Interviewer: Let's begin with the surface the binder covers. The target is the RiboL-PSP-HEPN domain-containing protein from Alphaproteobacteria, possibly one domain of a longer chain.
Target sequence: MIAKSYILENLRNLDAAYKKADSAKHGLYFSKLAVLELCGWIEISMDDMVDRFSKRVLNNEDNLKYVTKDVIRKTSGFDYKQNFRMMIVKTAGICNCERIEDSIPPAVLVPFAAELGNLKSVRDRLAHTYVKGTTASIDAPSVTKARFEPIFVGLKAFDEKLRSIN
Starting binder, 80 residues: GRKKYWRLIIKFYRLMLEYLDTLDDLSEESLEEVKEKLKEKFLEYASSDDDSDDDDIEEAERIFDRFFKQFMEIFKSDKK

Predicted starting complex, target first:
């Protein structure tokens, strides 16, 4: 099951703080943290999903170490195609990945992948380099909070499909 | 690794926002003392959670110094 209460609380608190902010600079930092907290929650959720699946279906300790070391630790990012899908392929196999994708409605999968891509682009600009215009032009926390739902629905759909594999 | 990098950046922003009102009221001289205390807290975080080694700690130092400089550049521009 995907844990969500702590991220929803964090995003709600940052949105409330943004609305009460005394200055544009305080609002800017609440907006940046909202993006970073949501992205962190995404990566933790993907890691946890794959870890829970692998611990359920695998018995060999070397294979479990492969998942921890070579899948979870080595995946750096949450782009659907380049990161998340590859985690699924490396743990559940390409055949199961195809079946999972075919079983998830496009109305769930397409917005999920799109929001992951959009959010990764925003995070990369915030966290890696200072760009004067970029730091002054960031979505309010309410916009970032709204990105939660399509991402959560997608993560939940994948988690449910993985739990049905034996 | 790269996942630890993102977690460090999140920790940095949480620290800055926790002390944001304090940082607003400080003089330039007091700011350097507060910076060093915040850096110390940040490095304690970087060293406490997992199998961090000397290379990870050096990276954490570089991350703090870079992001604190960026934070202060934005902070100063808004004080006028």
């Amino acid at each position: 099951m995907i844990a969500k209460s702590y991220i929803l609380e964090n995003l709600r608190n940052l949105d409330a703080a943004y609305k009460k902010a005394d200055s544009a600079k305080h609002g800017l930092y609440f907006s940046k943290l909202a993006v970073l907290e949501l992205c962190g929650w995404i990566e933790i959720s993907m890691d946890d999903m794959v870890d829970r699946f692998s611990k359920r279906v695998l018995n060999n300790e070397d294979n479990l170490k492969y998942v921890t070391k070579d899948v979870i630790r080595k995946t750096s990012g949450f782009d659907y195609k380049q990161n998340f899908r590859m985690m699924i392929v490396k743990t559940a196999g390409i055949c199961n990945c195809e079946r999972i994708e075919d079983s998830i409605p496009p109305a769930v999968l397409v917005p999920f992948a799109a929001e992951l891509g959009n959010l990764k682009s925003v995070r990369d600009r915030l966290a890696h380099t200072y760009v004067k215009g970029t730091t002054a032009s960031i979505d309010a926390p309410s916009v970032t909070k709204a990105r939660f739902e399509p991402i959560f629905v997608g993560l939940k759909a994948f988690d449910e499909k993985l739990r049905s594999i034996n | 690794g790269r996942k630890k990098y993102w977690r460090l950046i999140i920790k940095f922003y949480r620290l800055m926002l926790e002390y944001l009102d304090t940082l607003d009221d400080l003089s330039e001289e007091s700011l350097e003392e507060v910076k060093e205390k915040l850096k110390e807290k940040f490095l304690e975080y970087a060293s406490s959670d997992d199998d961090s080694d000397d290379d990870d700690i050096e990276e954490a130092e570089r991350i703090f110094d870079r992001f604190f400089k960026q934070f202060m550049e934005i902070f100063k521009s808004d004080k006028k």
What does that surface look like?

Designer: It is mostly helical, with a greasy strip formed by the target's Tyr29, Phe30, Leu33 and Leu36. Charged residues surround it: Lys25, Lys32 and Arg123 are positive, while Glu37, Asp47 and Asp124 are negative. The binder lays helix 1 along the strip, and helix 3 covers Tyr29, Ala127 and Tyr130. The structures are models and every verdict on binding is a prediction computed from them; nothing here is measured.

Interviewer: The first mutation is L17P, in the middle of helix 1. What does Leu17 do?

Designer: It packs against the target's Phe30 and Leu33. With proline there, the candidate is predicted to bind worse, so the starting design remains the baseline. The model finds no reliable position for Pro17. Proline fits poorly inside a helix, which probably disturbs the greasy contact.

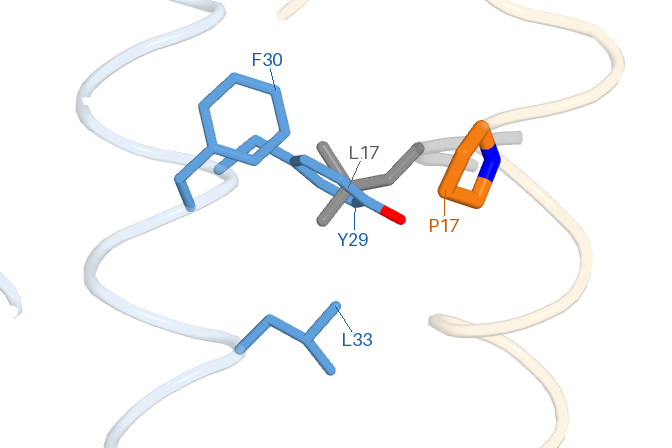
L17P, with the old side chain in gray, the new one in orange and the target's Tyr29, Phe30 and Leu33 in blue. Only one of the repeated predictions is pictured each time, with dashes for its possible hydrogen bonds; the text follows the consensus of the predictions, so the two can differ.

Interviewer: Next is R14L, one turn earlier on helix 1.

Designer: Arg14 does two jobs: it lies against the target's Leu33 and forms a salt bridge with the target's Glu37. The swap to leucine is computed to be unfavorable, and the baseline stands. Leu14 has no dependable modelled placement. Leucine has no charge to offer Glu37, which likely accounts for the loss.

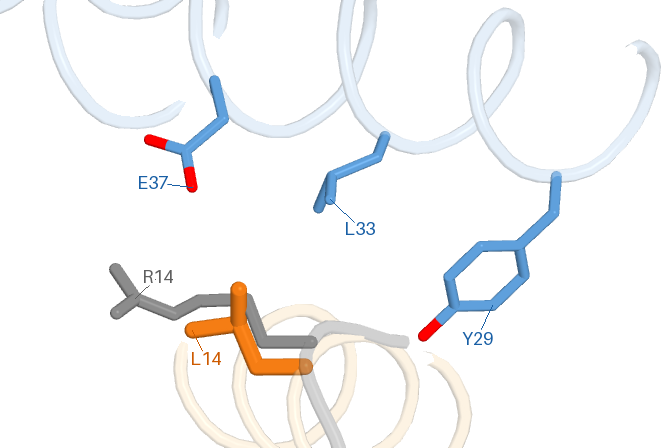
R14L beside the target's Tyr29, Leu33 and Glu37.

Interviewer: What about D78N, in the loop after helix 3?

Designer: Asp78 sits against the target's Lys25. As asparagine, it gives a candidate that is predicted to bind worse; the baseline is unchanged. The new side chain isn't placed with any certainty. It is nearly the same size but neutral, so the missing negative charge near a lysine is a plausible cause.

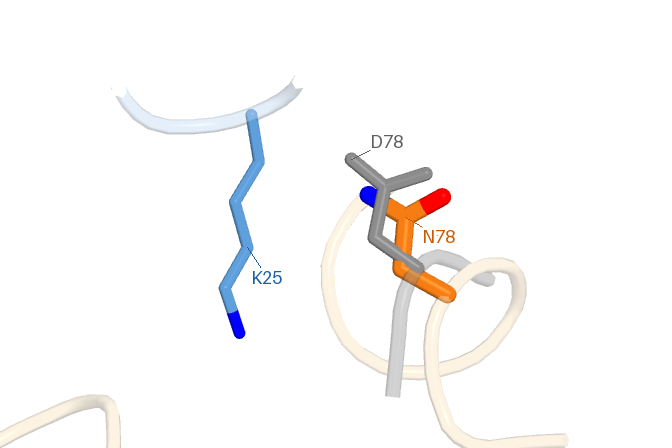
D78N near the target's Lys25.

Interviewer: Then I10R, back on helix 1. What does the isoleucine touch?

Designer: Ile10 packs on the target's Leu36. Replacing it with arginine is computed to be highly favorable, and I10R is carried forward in a new baseline. Arg10 still covers Leu36 and also reaches the target's Glu37, while the binder's Trp6 picks up contact with the target's Asp124. A positive charge beside an acidic residue probably helps.

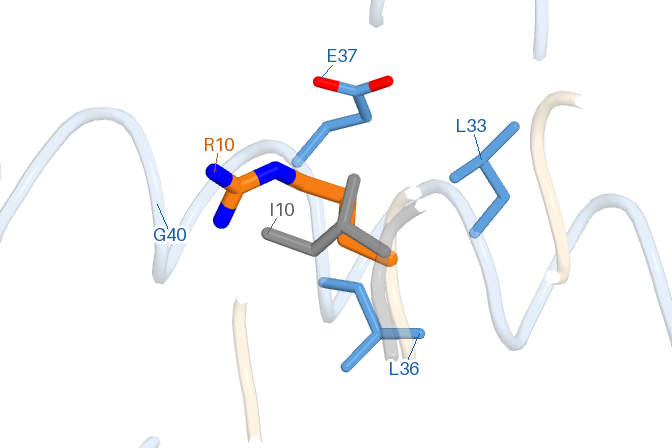
I10R among the target's Leu33, Leu36, Glu37 and Gly40.

Interviewer: With Arg10 in place, the next mutation is R66I, on helix 3.

Designer: Arg66 has no steady contact with the target. Even so, the isoleucine candidate is predicted to bind worse than the baseline, which is kept. Ile66 makes no steady contact either, so the contacts leave this result unexplained.

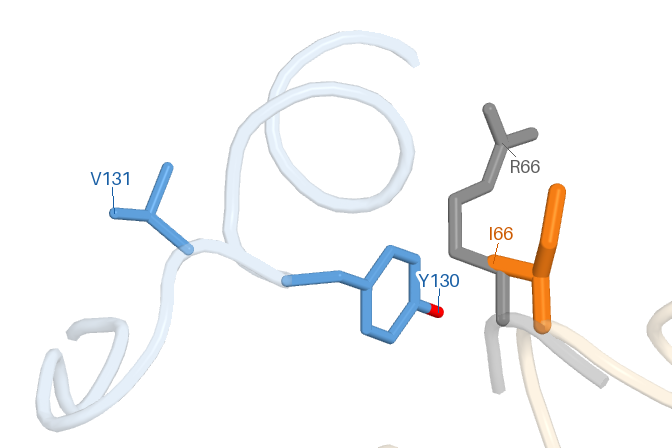
R66I, with the target's Tyr130 and Val131 drawn.

Interviewer: D24E keeps the charge and lengthens the side chain, near the end of helix 1. What is at stake?

Designer: In the baseline, Asp24 hydrogen-bonds to the target's His26. The longer acid is computed to be unfavorable, and Asp24 stays. Glu24 keeps the hydrogen bond to His26, so the listed contacts don't show why it falls short.

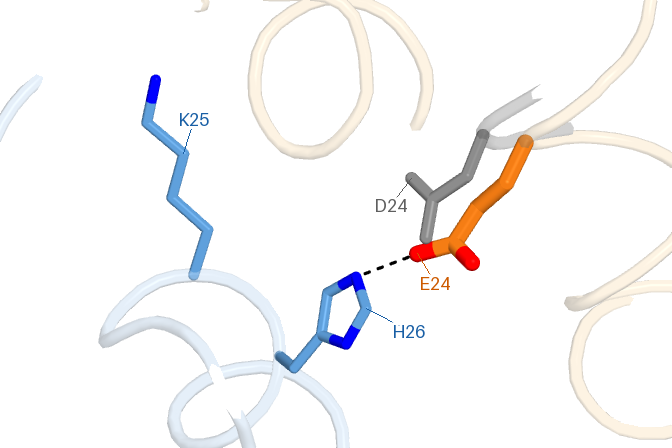
D24E next to the target's Lys25 and His26.

Interviewer: R14K returns to position 14, this time preserving the positive charge.

Designer: Arg14 is still packed on the target's Leu33 and paired with Glu37. Lysine in its place is predicted to bind worse, so the baseline keeps arginine. Lys14 holds both contacts. Elsewhere on the binder, Met16 gains the target's Tyr29 and Asp21 gains a hydrogen bond to His26, but Trp6 loses Asp124. That loss may contribute, though the contacts don't settle the matter.

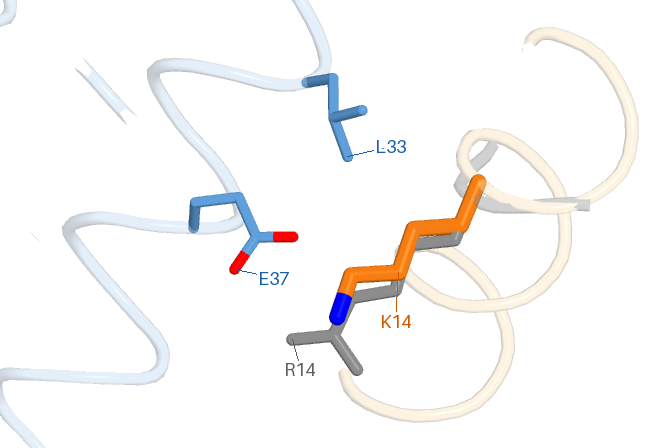
R14K facing the target's Leu33 and Glu37.

Interviewer: Now two mutations together on helix 1: W6M + L20T. What do the old residues cover?

Designer: Trp6 spreads over the target's Leu36, Arg123, Asp124 and Ala127, and Leu20 packs on His26. The double mutant is predicted to bind far worse, and the baseline holds. Met6 retains only Arg123, and Thr20 makes just slight contact with His26 and Tyr29. Binder residues Ile9, Leu17 and Asp24 lose contacts as well, and the binder's Arg2 now lies close to the like-charged Arg123. Less greasy surface is the likely theme, but the pair can't be divided into separate effects.

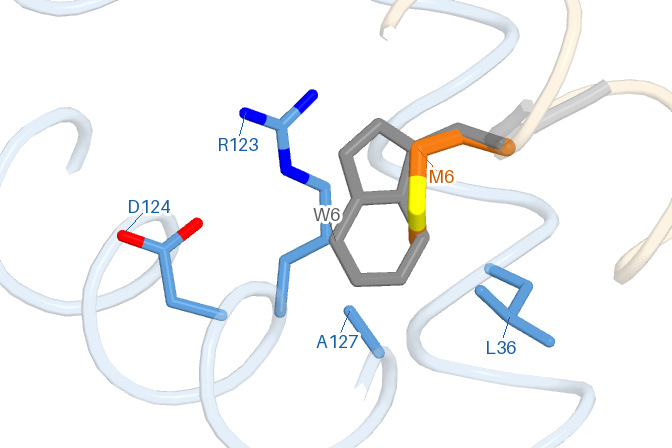
W6M beside the target's Leu36, Arg123, Asp124 and Ala127.

Interviewer: R2L is at the very start of the binder. What does Arg2 meet?

Designer: It rests on the target's Ser76. Leucine is computed to be unfavorable here, and Arg2 remains in the baseline. Leu2 touches the same serine, so the contacts offer no clear reason.

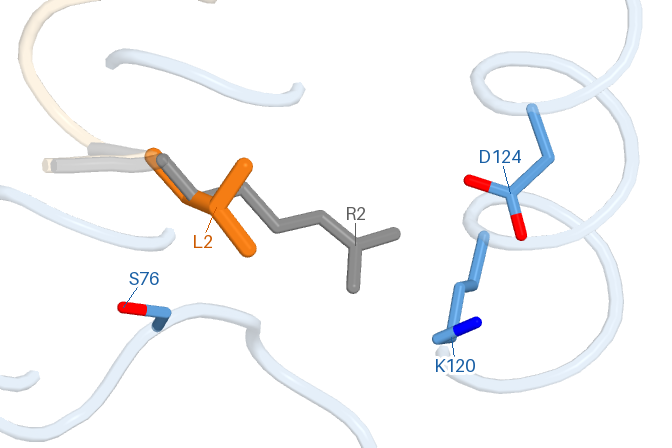
R2L near the target's Ser76, Lys120 and Asp124.

Interviewer: F75Y adds a hydroxyl to an aromatic ring on helix 3.

Designer: Phe75 packs on the target's Lys25. The tyrosine candidate is predicted to bind about as well as the baseline, which therefore keeps phenylalanine. In the new model, residue 75 instead makes a hydrogen bond from its own backbone to the target's Tyr29. The two side chains are similar in size and both aromatic, which fits the near tie.

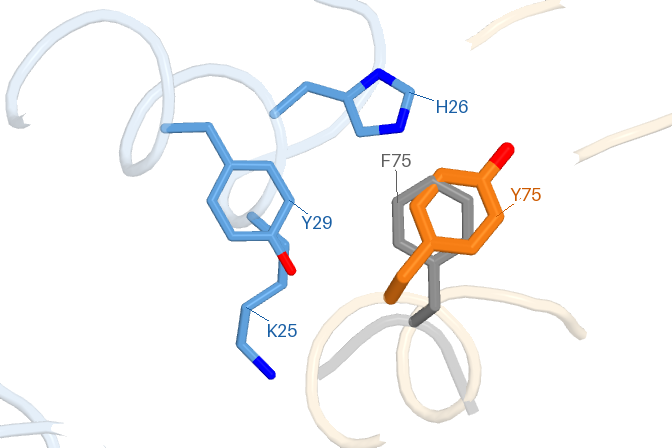
F75Y with the target's Lys25, His26 and Tyr29.

Interviewer: Another pair on helix 1: K3R + D21K.

Designer: Lys3 forms a salt bridge with the target's Asp47 and hydrogen-bonds to the backbone of Ile72 and Thr75. Asp21 has no steady contact. Together the mutations are computed to be favorable, and both enter the new baseline. Arg3 keeps Asp47 and the Thr75 backbone, Lys21 forms a salt bridge with the target's Asp22, and the binder's Asp78 lets go of Lys25. The extra charge pairing at Asp22 may help, but nothing here separates the two mutations.

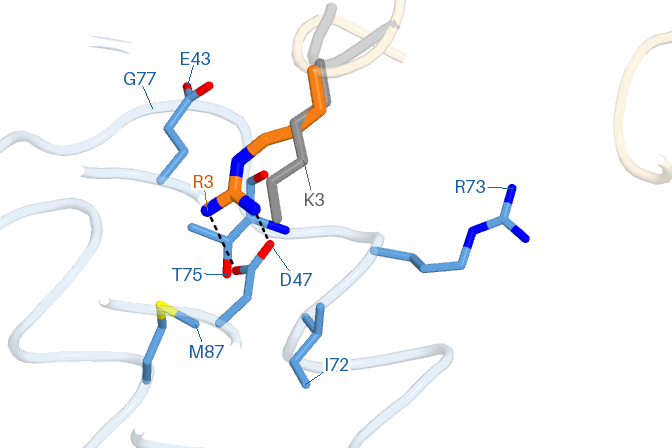
K3R around the target's Glu43, Asp47, Ile72, Arg73, Thr75, Gly77 and Met87.

Interviewer: On that baseline comes W6F + I74E, one mutation on helix 1 and one on helix 3.

Designer: Trp6 still covers Leu36, Arg123, Asp124 and Ala127 of the target. Ile74 packs on Lys25 and Tyr130, and its backbone hydrogen-bonds to Lys25. The pair is predicted to bind worse, and neither mutation is kept. Phe6 holds only Arg123 and Ala127. Glu74 gains a hydrogen bond to Tyr29 and a salt bridge with Lys32, and the binder's Tyr5 bonds to the backbone of Ala127, but Asp78 loses its salt bridge with Lys25. The new polar contacts apparently don't repay the lost packing; which mutation costs more is unclear from this pair.

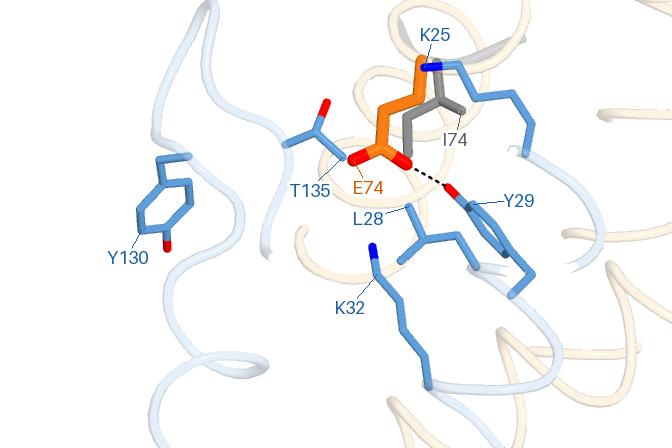
I74E, from the pair with W6F, near the target's Lys25, Leu28, Tyr29, Lys32, Tyr130 and Thr135.

Interviewer: Next, Y5F + K21P, both on helix 1.

Designer: Tyr5 only grazes the target's Ala127, while Lys21 pairs with Asp22. This combination is computed to be strongly unfavorable, so the baseline stays put. Neither new residue makes steady contact, and binder residues Asp24, Ile74 and Phe75 all lose contacts. Proline's poor fit in a helix and the lost charge at position 21 are likely suspects, though Y5F can't be ruled out.

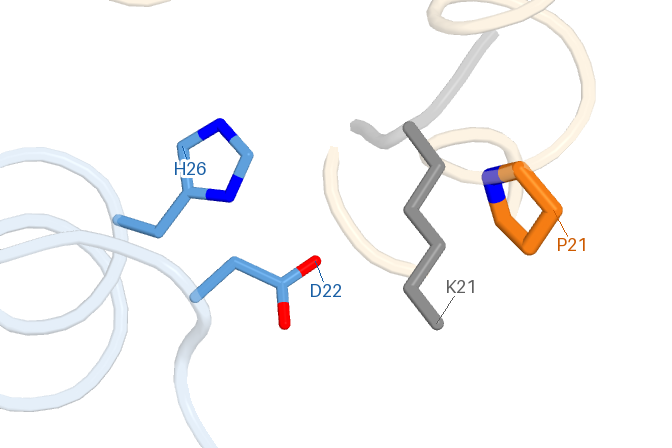
K21P beside the target's Asp22 and His26.

Interviewer: I74E now comes alone, with Trp6 intact.

Designer: Ile74 has the same role as before, against the target's Lys25 and Tyr130. By itself, the glutamate is predicted to bind worse, and Ile74 stays in the baseline. Glu74 forms a salt bridge with Lys32, and Asp78 regains Lys25, yet Tyr13 loses Leu33 and Phe75 loses His26 and Tyr29. Trading a greasy side chain for a charged one seems to cost more packing than the salt bridge returns.

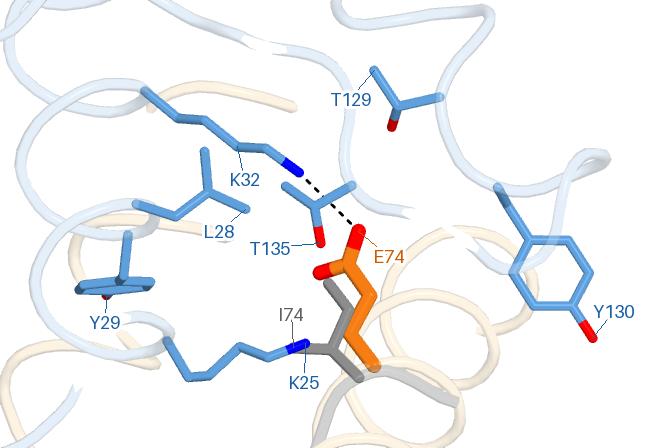
I74E on its own, with the target's Lys25, Leu28, Tyr29, Lys32, Thr129, Tyr130 and Thr135.

Interviewer: And L17V, which trims the leucine at position 17?

Designer: Leu17 packs on the target's Tyr29, Phe30 and Leu33. The valine candidate is predicted to bind far better, and L17V joins the baseline. Val17 keeps all three contacts, while the binder's Leu20 adds Tyr29 and Phe30. The smaller side chain may leave room for Leu20 to pack more fully.

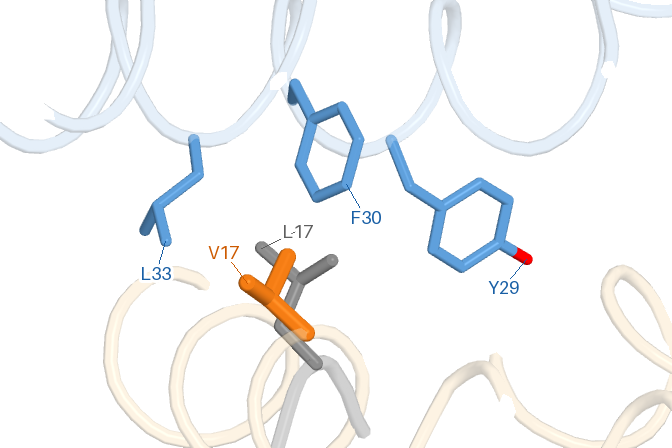
L17V against the target's Tyr29, Phe30 and Leu33.

Interviewer: So which design finishes on top?

Designer: The one carrying K3R, I10R, L17V and D21K, which is predicted to bind far better than the starting design.
Final binder: GRRKYWRLIRKFYRLMVEYLKTLDDLSEESLEEVKEKLKEKFLEYASSDDDSDDDDIEEAERIFDRFFKQFMEIFKSDKK

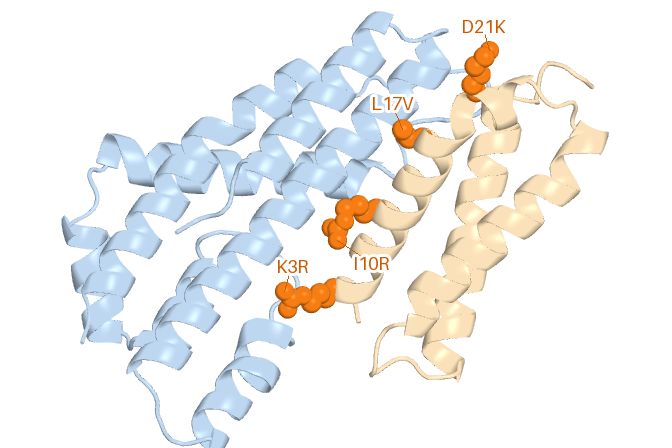
The whole final complex, with the target in pale blue, the binder in pale orange and the side chains that differ from the start as orange spheres.

Interviewer: What does this target want from a binder?

Designer: The predictions favor a helix with greasy residues along the target's Tyr29, Phe30, Leu33 and Leu36. Position 17 suits a compact greasy side chain: valine outranks leucine, and proline does poorly. Leu20 and the broad Trp6 look worth keeping, although their replacements were only tried in pairs.

Around that strip, charge should answer charge. Arginine is favored at position 10, near Glu37, and at position 14, where both leucine and lysine fare worse. A positive residue at position 3 faces Asp47; arginine there and lysine at 21 look good together, but their shares are unknown. Aspartate is preferred at 78, by Lys25, and at 24, by His26, where even glutamate is worse.

On helix 3, position 74 wants a greasy residue rather than glutamate, and position 75 accepts either phenylalanine or tyrosine. Arg2 and Arg66 also seem better left alone, for reasons the contacts don't reveal.

What to avoid, then, is proline within helix 1, acid in the greasy patch at 74, and the assumption that a new salt bridge pays for lost packing. All of this remains a set of predictions until binding is measured.